Editing a Minibinder Against a Clostridial Flavodoxin-like Protein

The target is a flavodoxin-like domain-containing protein from unclassified Clostridia.

Target sequence: MKILIAYYSKTGNTQFVAEKLAEELSKENTVEVKKIELKKPLGIFKGSWEAIRGKEPEILDLGISPADYDMVCIGCPIWAFNPHPAFNSIVSQCGSLSGIKTAVFATHGGQKKNALGKMVERVKDKGAEKVLYADFMVEDKEKTARKIESFAINLLSGF

Starting binder sequence: MSRYDAMTPGELLAEVERLQNELAARYGSDPEMRRKLRRMAARSPRAAKFVAHFLEAILLTVG

In silico complex, binder last:
């Protein structure tokens, strides 16, 4: 398969998950990894407020078309019990996800409430049907690496 | 029902300061934002609860 992993990362935790996921999936697939950058950096306070409000901050152009891939995985950190607002911007720029295997993933420091559910709903609003998802607390890197491996297996067999 | 609903106004303001200290220890000081949030919290017990909930949400999730 041709797989896109698009993600936003502020502190490196989401980047760690995205890179390990790409490593696992690349064993038998073509994987492209896109790190999304904000046009203007968001601090933790303003960024958390925008996460709560469901804002879509400006991102640098993705240059992606989901139709070029068999699978799209979109990741972000969780801030203030919500997906980081960059996730909203990535999904908004994707266009239609109809007919594309879609997954979302998130990193957090311990609590998430319904942030994953909000992420799933946003990609479904773009036409994704069955959405696979996972969350990761990156504090224990070996446990997290095993959970990333399990998620990769589910992505390849769970659609 | 949050734990903040059982606090007096004085306890709420003290809790806002405690949460700000914890955030500063983890993510560095932001004196301008700290002052803005302190001013907002001082407006009413409802505003102080909002500020406390906001700070706690950051502390519990960012990682």
């Amino acid at each position: 398969m041709k797989i896109l992993i698009a993600y936003y990362s502020k502190t490196g935790n989401t980047q760690f998950v995205a890179e390990k996921l790409a490593e696992e999936l690349s064993k038998e697939n073509t994987v492209e990894v896109k790190k999304i950058e904000l046009k203007k950096p968001l601090g933790i306070f303003k960024g958390s407020w925008e996460a709560i409000r469901g804002k879509e901050p400006e991102i640098l152009d993705l240059g992606i078309s989901p139709a070029d891939y068999d699978m799209v995985c979109i990741g972000c950190p969780i801030w203030a019990f919500n997906p980081h607002p960059a996730f909203n911007s990535i999904v908004s720029q994707c266009g239609s996800l109809s007919g594309i295997k879609t997954a979302v993933f998130a990193t957090h420091g311990g609590q998430k409430k319904n942030a994953l559910g909000k992420m799933v709903e946003r990609v479904k609003d773009k036409g994704a049907e069955k959405v696979l998802y996972a969350d990761f607390m990156v504090e224990d890197k070996e446990k997290t690496a095993r959970k990333i491996e399990s998620f990769a297996i589910n992505l390849l067999s769970g659609f | 029902m949050s734990r903040y609903d059982a606090m007096t106004p004085g306890e709420l303001l003290a809790e806002v300061e405690r949460l700000q200290n914890e955030l500063a220890a983890r993510y560095g000081s932001d004196p301008e934002m700290r002052r803005k949030l302190r001013r907002m919290a001082a407006r009413s017990p409802r505003a102080a609860k909002f500020v406390a909930h906001f700070l706690e949400a950051i502390l519990l999730t960012v990682g």

All structures and binding outcomes here are computational predictions, and none has been measured.

1. F54Y/A57H renders the binder far less potent in prediction than the starting design, which serves as the template. In the binder's third helix, F54 lies against target F45, S48, W49 and I52, and A57 against A80 and F81. The variant has no reliable pose. Added bulk and polarity may suit this largely nonpolar surface poorly, though either edit could be responsible.

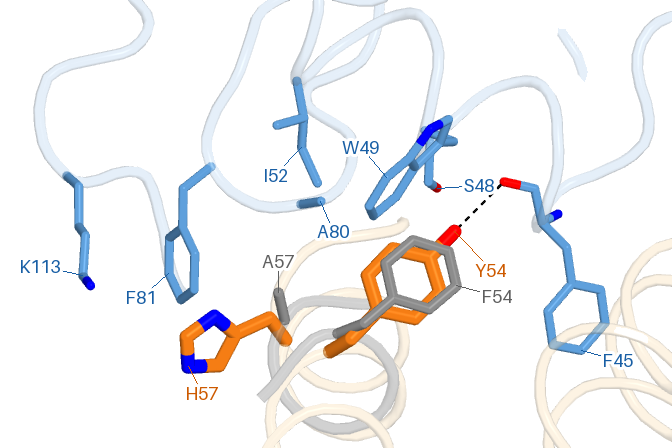
F54Y/A57H near target F45, W49, A80 and F81, with old side chains gray, new ones orange and target residues blue. Only one of the repeated predictions is pictured each time, with dashes for its possible hydrogen bonds; the discussion ignores those that don't recur across predictions.

2. Variant D30A/L60A gives predicted affinity level with the template, which is kept. Binder loop residue 30 still touches target F45. A60 still meets target F81 and Q111 but lacks the backbone hydrogen bond to Q111, while neighboring T61 shifts toward target I44. Neither original side chain appears essential.

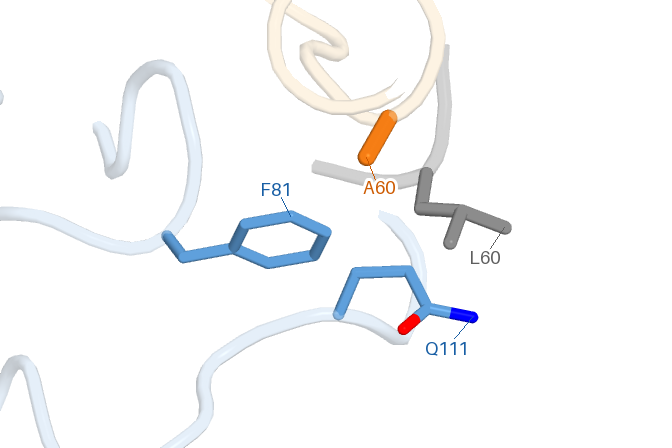
L60A beside target F81 and Q111.

3. With T61N, predicted binding gets worse. Binder T61, at the end of the third helix, sits among target I78, A80, F81 and Q111. It hydrogen bonds to the A80 backbone, and its own backbone pairs with G109. Asparagine yields no dependable pose, perhaps because its longer amide cannot stand in for the hydroxyl.

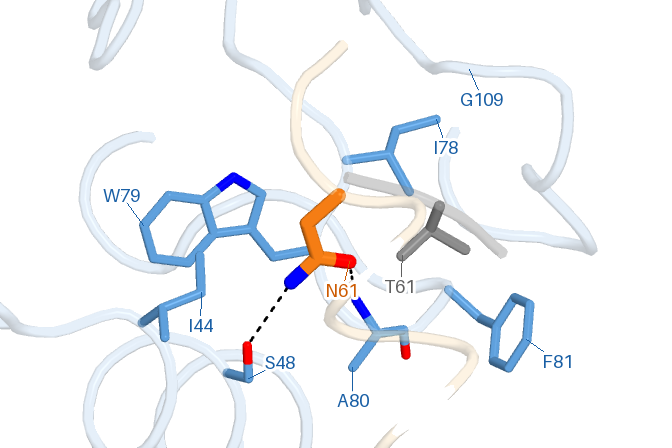
T61N among target I78, A80, F81 and G109.

4. D30L/M33F makes the binder less potent in prediction. Both template residues, in the loop and second helix, touch target F45. Leucine and phenylalanine might seem natural partners for that ring, yet the variant cannot be placed with confidence, and the two edits' effects are inseparable.

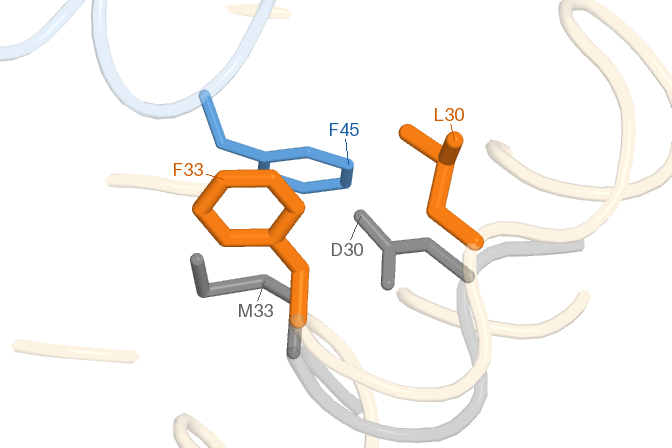
D30L/M33F beside target F45.

5. Variant T61V brings a large loss of predicted affinity and no trustworthy pose. Valine has nearly the shape of threonine, with a methyl replacing the hydroxyl. This suggests that the side-chain hydrogen bond to the target's A80 backbone matters more than filling the space.

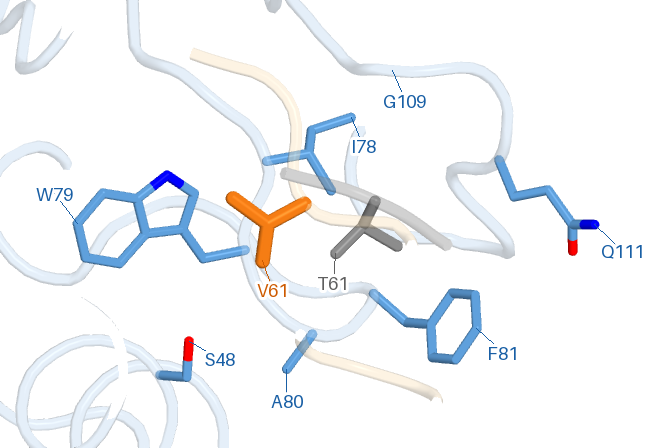
T61V, laid onto the earlier design's pose, near target I78, A80, F81 and G109.

6. For A57M/L60T, modelled binding gets worse, and the pose is uncertain. Both binder positions normally rest on target F81. Methionine may crowd the space alanine occupies, while threonine, branched close to the backbone, favors a helix less than leucine does. Either could contribute.

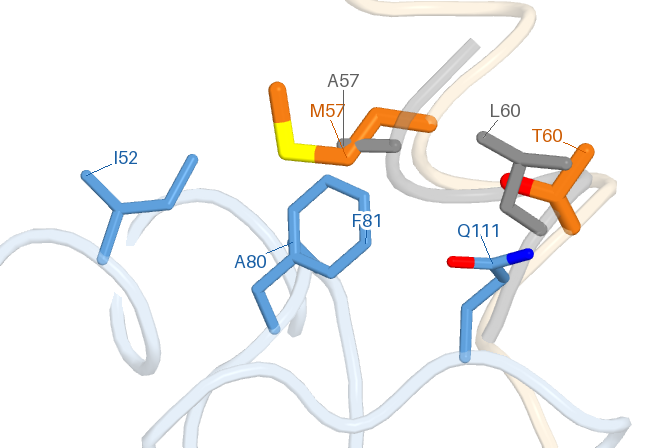
A57M/L60T near target A80, F81 and Q111.

7. M33H leaves the binder neither more nor less potent in prediction, and the template is unchanged. Histidine contacts target F45 as methionine does, so this position apparently tolerates a somewhat polar ring.

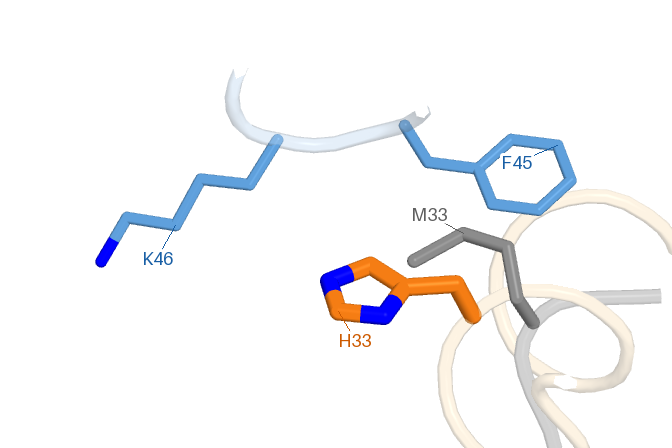
M33H beside target F45 and K46.

8. Variant V62Y shows a loss of predicted affinity. In the binder's tail, V62 nestles against target I44 and W79. Tyrosine gives no convincing pose, possibly because its large ring does not fit where a compact branched side chain does.

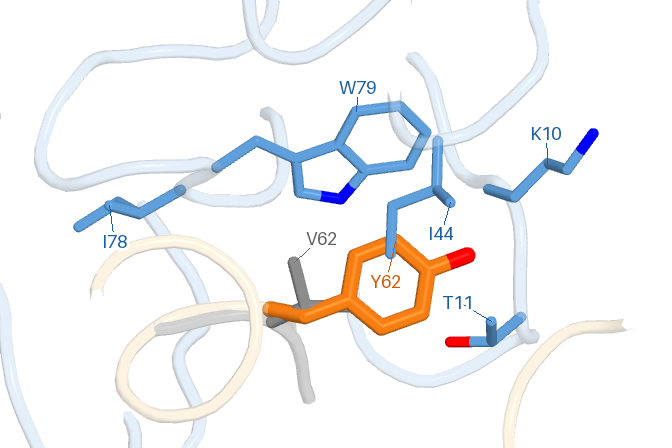
V62Y near target T11, I44 and W79.

9. When it comes to Y27M/G63L, predicted binding weakens. M27, in the first helix, keeps tyrosine's contact with target I44. At the binder's terminus, L63 touches target G109, and the backbone hydrogen bond moves from target N13 to T11. The added contact brings no net benefit, though which edit causes the decline is unresolved.

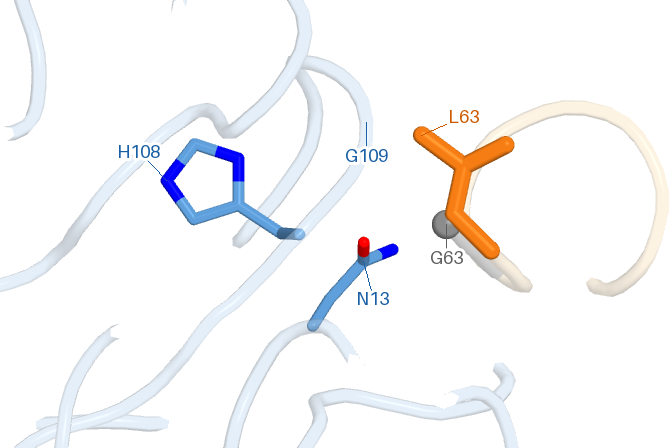
G63L near target N13, H108 and G109.

10. A57L/T61H renders the binder far less potent in prediction, with no reliable pose. Both edits enlarge small residues facing target A80 and F81, and histidine also removes the hydroxyl. Crowding is plausible and fits the earlier variants that enlarge these positions.

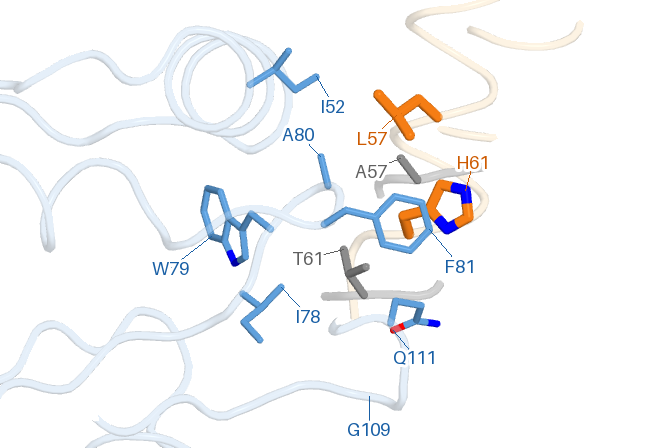
A57L/T61H near target I78, A80 and F81.

11. Variant S29I/T61S gives about the same predicted affinity, so the template stays. Binder S29 has no steady target contact, whereas I29 reaches target F45. S61 preserves the hydrogen bonds to target A80 and G109 and adds one to the F81 backbone, while giving up contact with I78 and Q111. A small hydroxyl-bearing residue seems sufficient here.

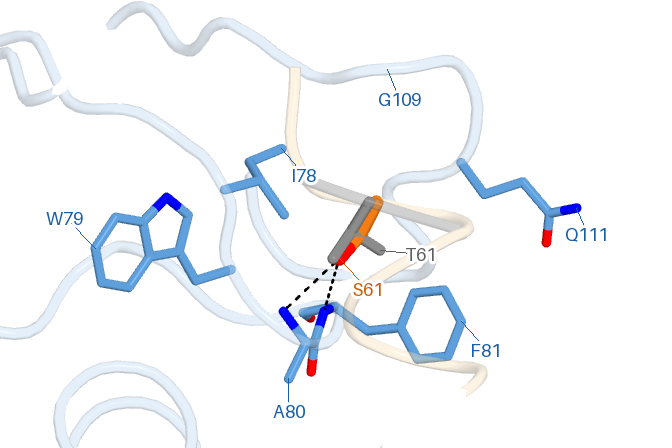
T61S beside target A80, F81 and G109.

12. With L60M, computed binding gets worse. Methionine still lies against target F81 and Q111, but the backbone hydrogen bond to Q111 disappears. That alone is an incomplete explanation, since D30A/L60A lacks the same bond without a penalty.

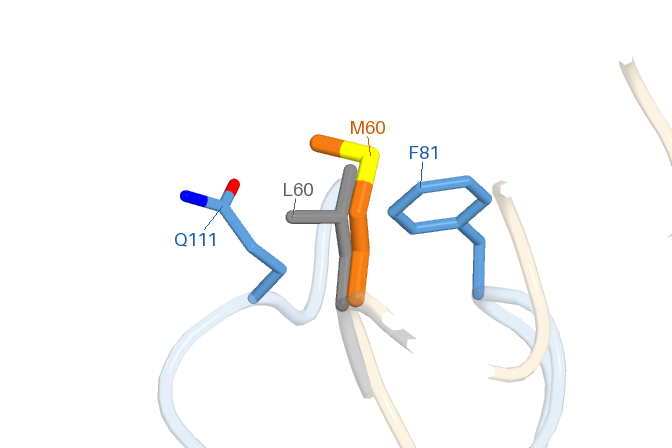
L60M beside target F81 and Q111.

13. Y27L/F54H makes the binder far less potent in prediction and leaves its pose undetermined. The edits replace the aromatic side chains covering target I44 and the patch around W49. Both variants that put a more polar ring at binder position 54 fare badly, which hints at a preference for phenylalanine, although each carries a second edit.

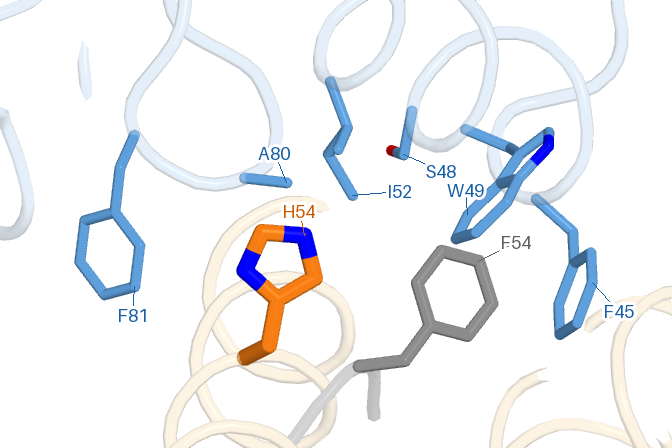
F54H near target F45, S48, W49 and I52.

14. Variant D30Y/L37E results in a predicted affinity loss. Binder Y30 maintains contact with target F45, but E37, in the second helix, only grazes the ring that leucine rests on. Trading nonpolar packing for a charge is a plausible cause, although tyrosine may contribute.

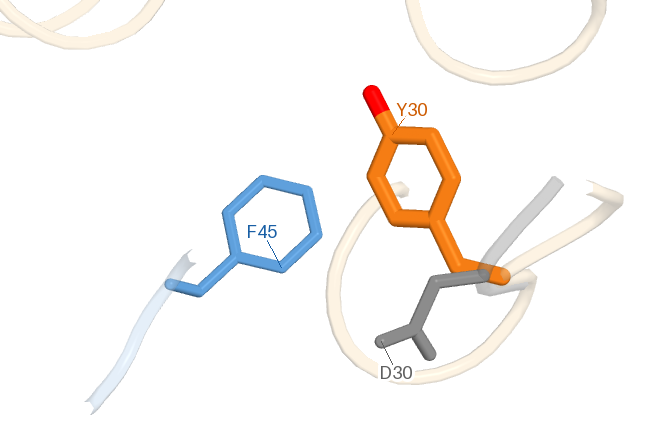
D30Y beside target F45.

15. Now, with S29D/T61S, predicted binding gets far better, and this variant becomes the template. S61 again hydrogen bonds to the target backbone at A80, F81 and G109, while D29 makes no steady target contact. Target F45 gains binder Q20 and A24 as partners and loses L37, F54 and I58, and binder M33 reaches target K46. Because S29I/T61S only matches the old template, the residue at 29 matters alongside S61. Aspartate may shape the binder's loop, but its contacts do not explain the gain.

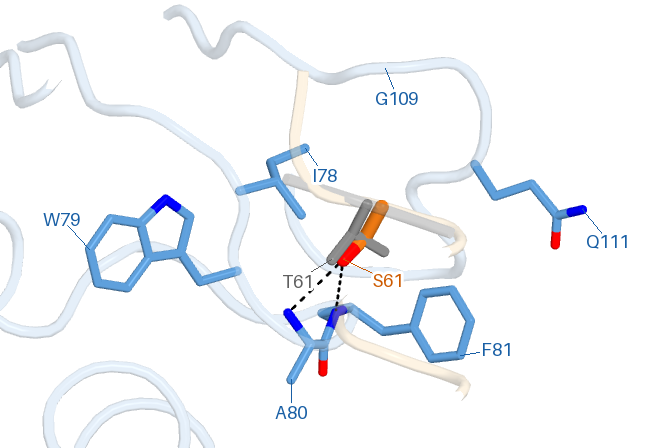
T61S near target A80, F81 and G109.

16. L23Q renders the binder far less potent in prediction than the new template. L23, in the first helix, packs against target F45, and with glutamine no credible pose emerges. A polar amide is probably a poor partner for the ring, and may also disturb packing between the binder's helices.

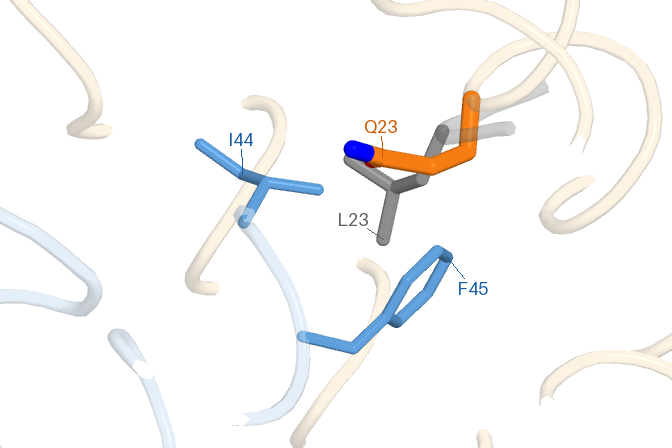
L23Q beside target I44 and F45.

17. Variant Q20P produces a large drop in predicted affinity. Proline still touches target F45, but binder A24 and R34 lose that ring, and M33 loses target W49. New contacts with target T11, A80 and G109 do not compensate. Proline lacks a backbone NH and likely distorts the first helix.

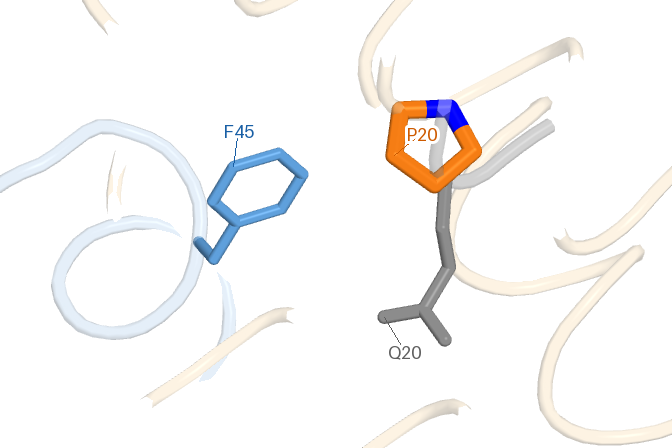
Q20P beside target F45.

18. As for D30E, predicted binding gets better, and the edit joins S29D/T61S in the template. Aspartate only touches target F45. Glutamate also contacts G43 and hydrogen bonds to the backbone of I44, F45 and K46. Its extra methylene probably lets the carboxylate reach the free NH groups at the start of this target helix, a favorable place for negative charge.

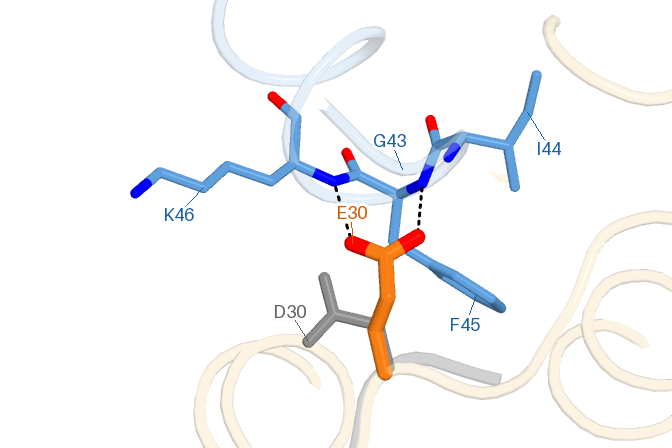
D30E beside target G43, I44, F45 and K46.

19. M33E/L60M makes the binder less potent in prediction and is not kept. Binder M33 spans target F45, K46 and W49, whereas E33 retains only K46, and binder L37 and M40 also lose W49. M60 keeps leucine's contacts, including the backbone bond to target Q111. Lost aromatic packing may outweigh any attraction to lysine, but L60M is unfavorable alone in the earlier template and may share responsibility.

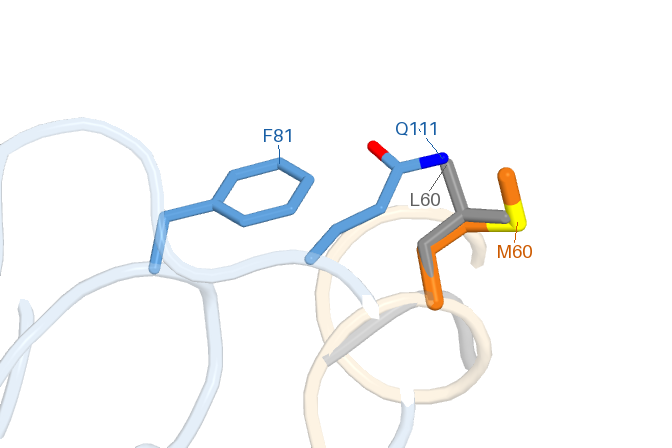
L60M next to target F81 and Q111.

The best design carries S29D/D30E/T61S. It has a confidently modelled interface and is predicted to bind far better than the starting design.

Final binder sequence: MSRYDAMTPGELLAEVERLQNELAARYGDEPEMRRKLRRMAARSPRAAKFVAHFLEAILLSVG

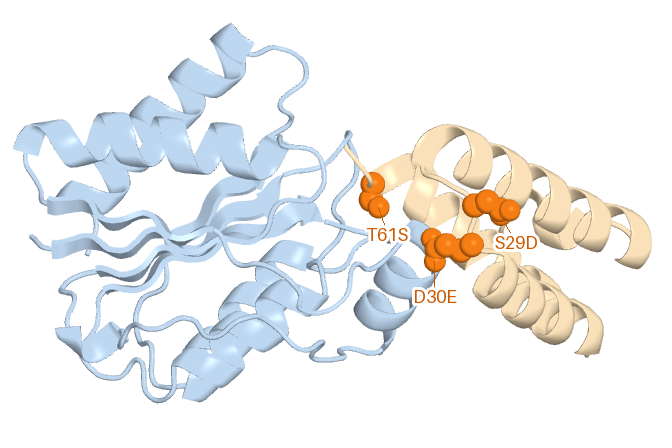
The final complex, with the target pale blue, the binder pale orange and side chains that differ from the start as orange spheres.

The predictions favor a binder that covers the target's exposed nonpolar side chains and hydrogen bonds to its backbone. Target F45 is surrounded by binder Q20, L23, A24, M33, R34 and L55, with leucine strongly preferred to glutamine at 23. Target W49 is covered by M33, L37, M40, F50 and F54, and target I44 by Y27, I58 and the compact V62. Glutamate at 30 caps the target helix at I44 to K46. Facing target A80 and F81, the favored arrangement is alanine at 57, leucine at 60 and a small hydroxyl-bearing residue at 61, best seen as serine paired with aspartate at 29.

The predictions argue against proline at 20, methionine at 60, loss of the hydroxyl at 61 and tyrosine at 62. Less certainly, because the evidence comes from paired edits, they also discourage polar rings at 54, bulk at 57 and negative charge at 33 or 37.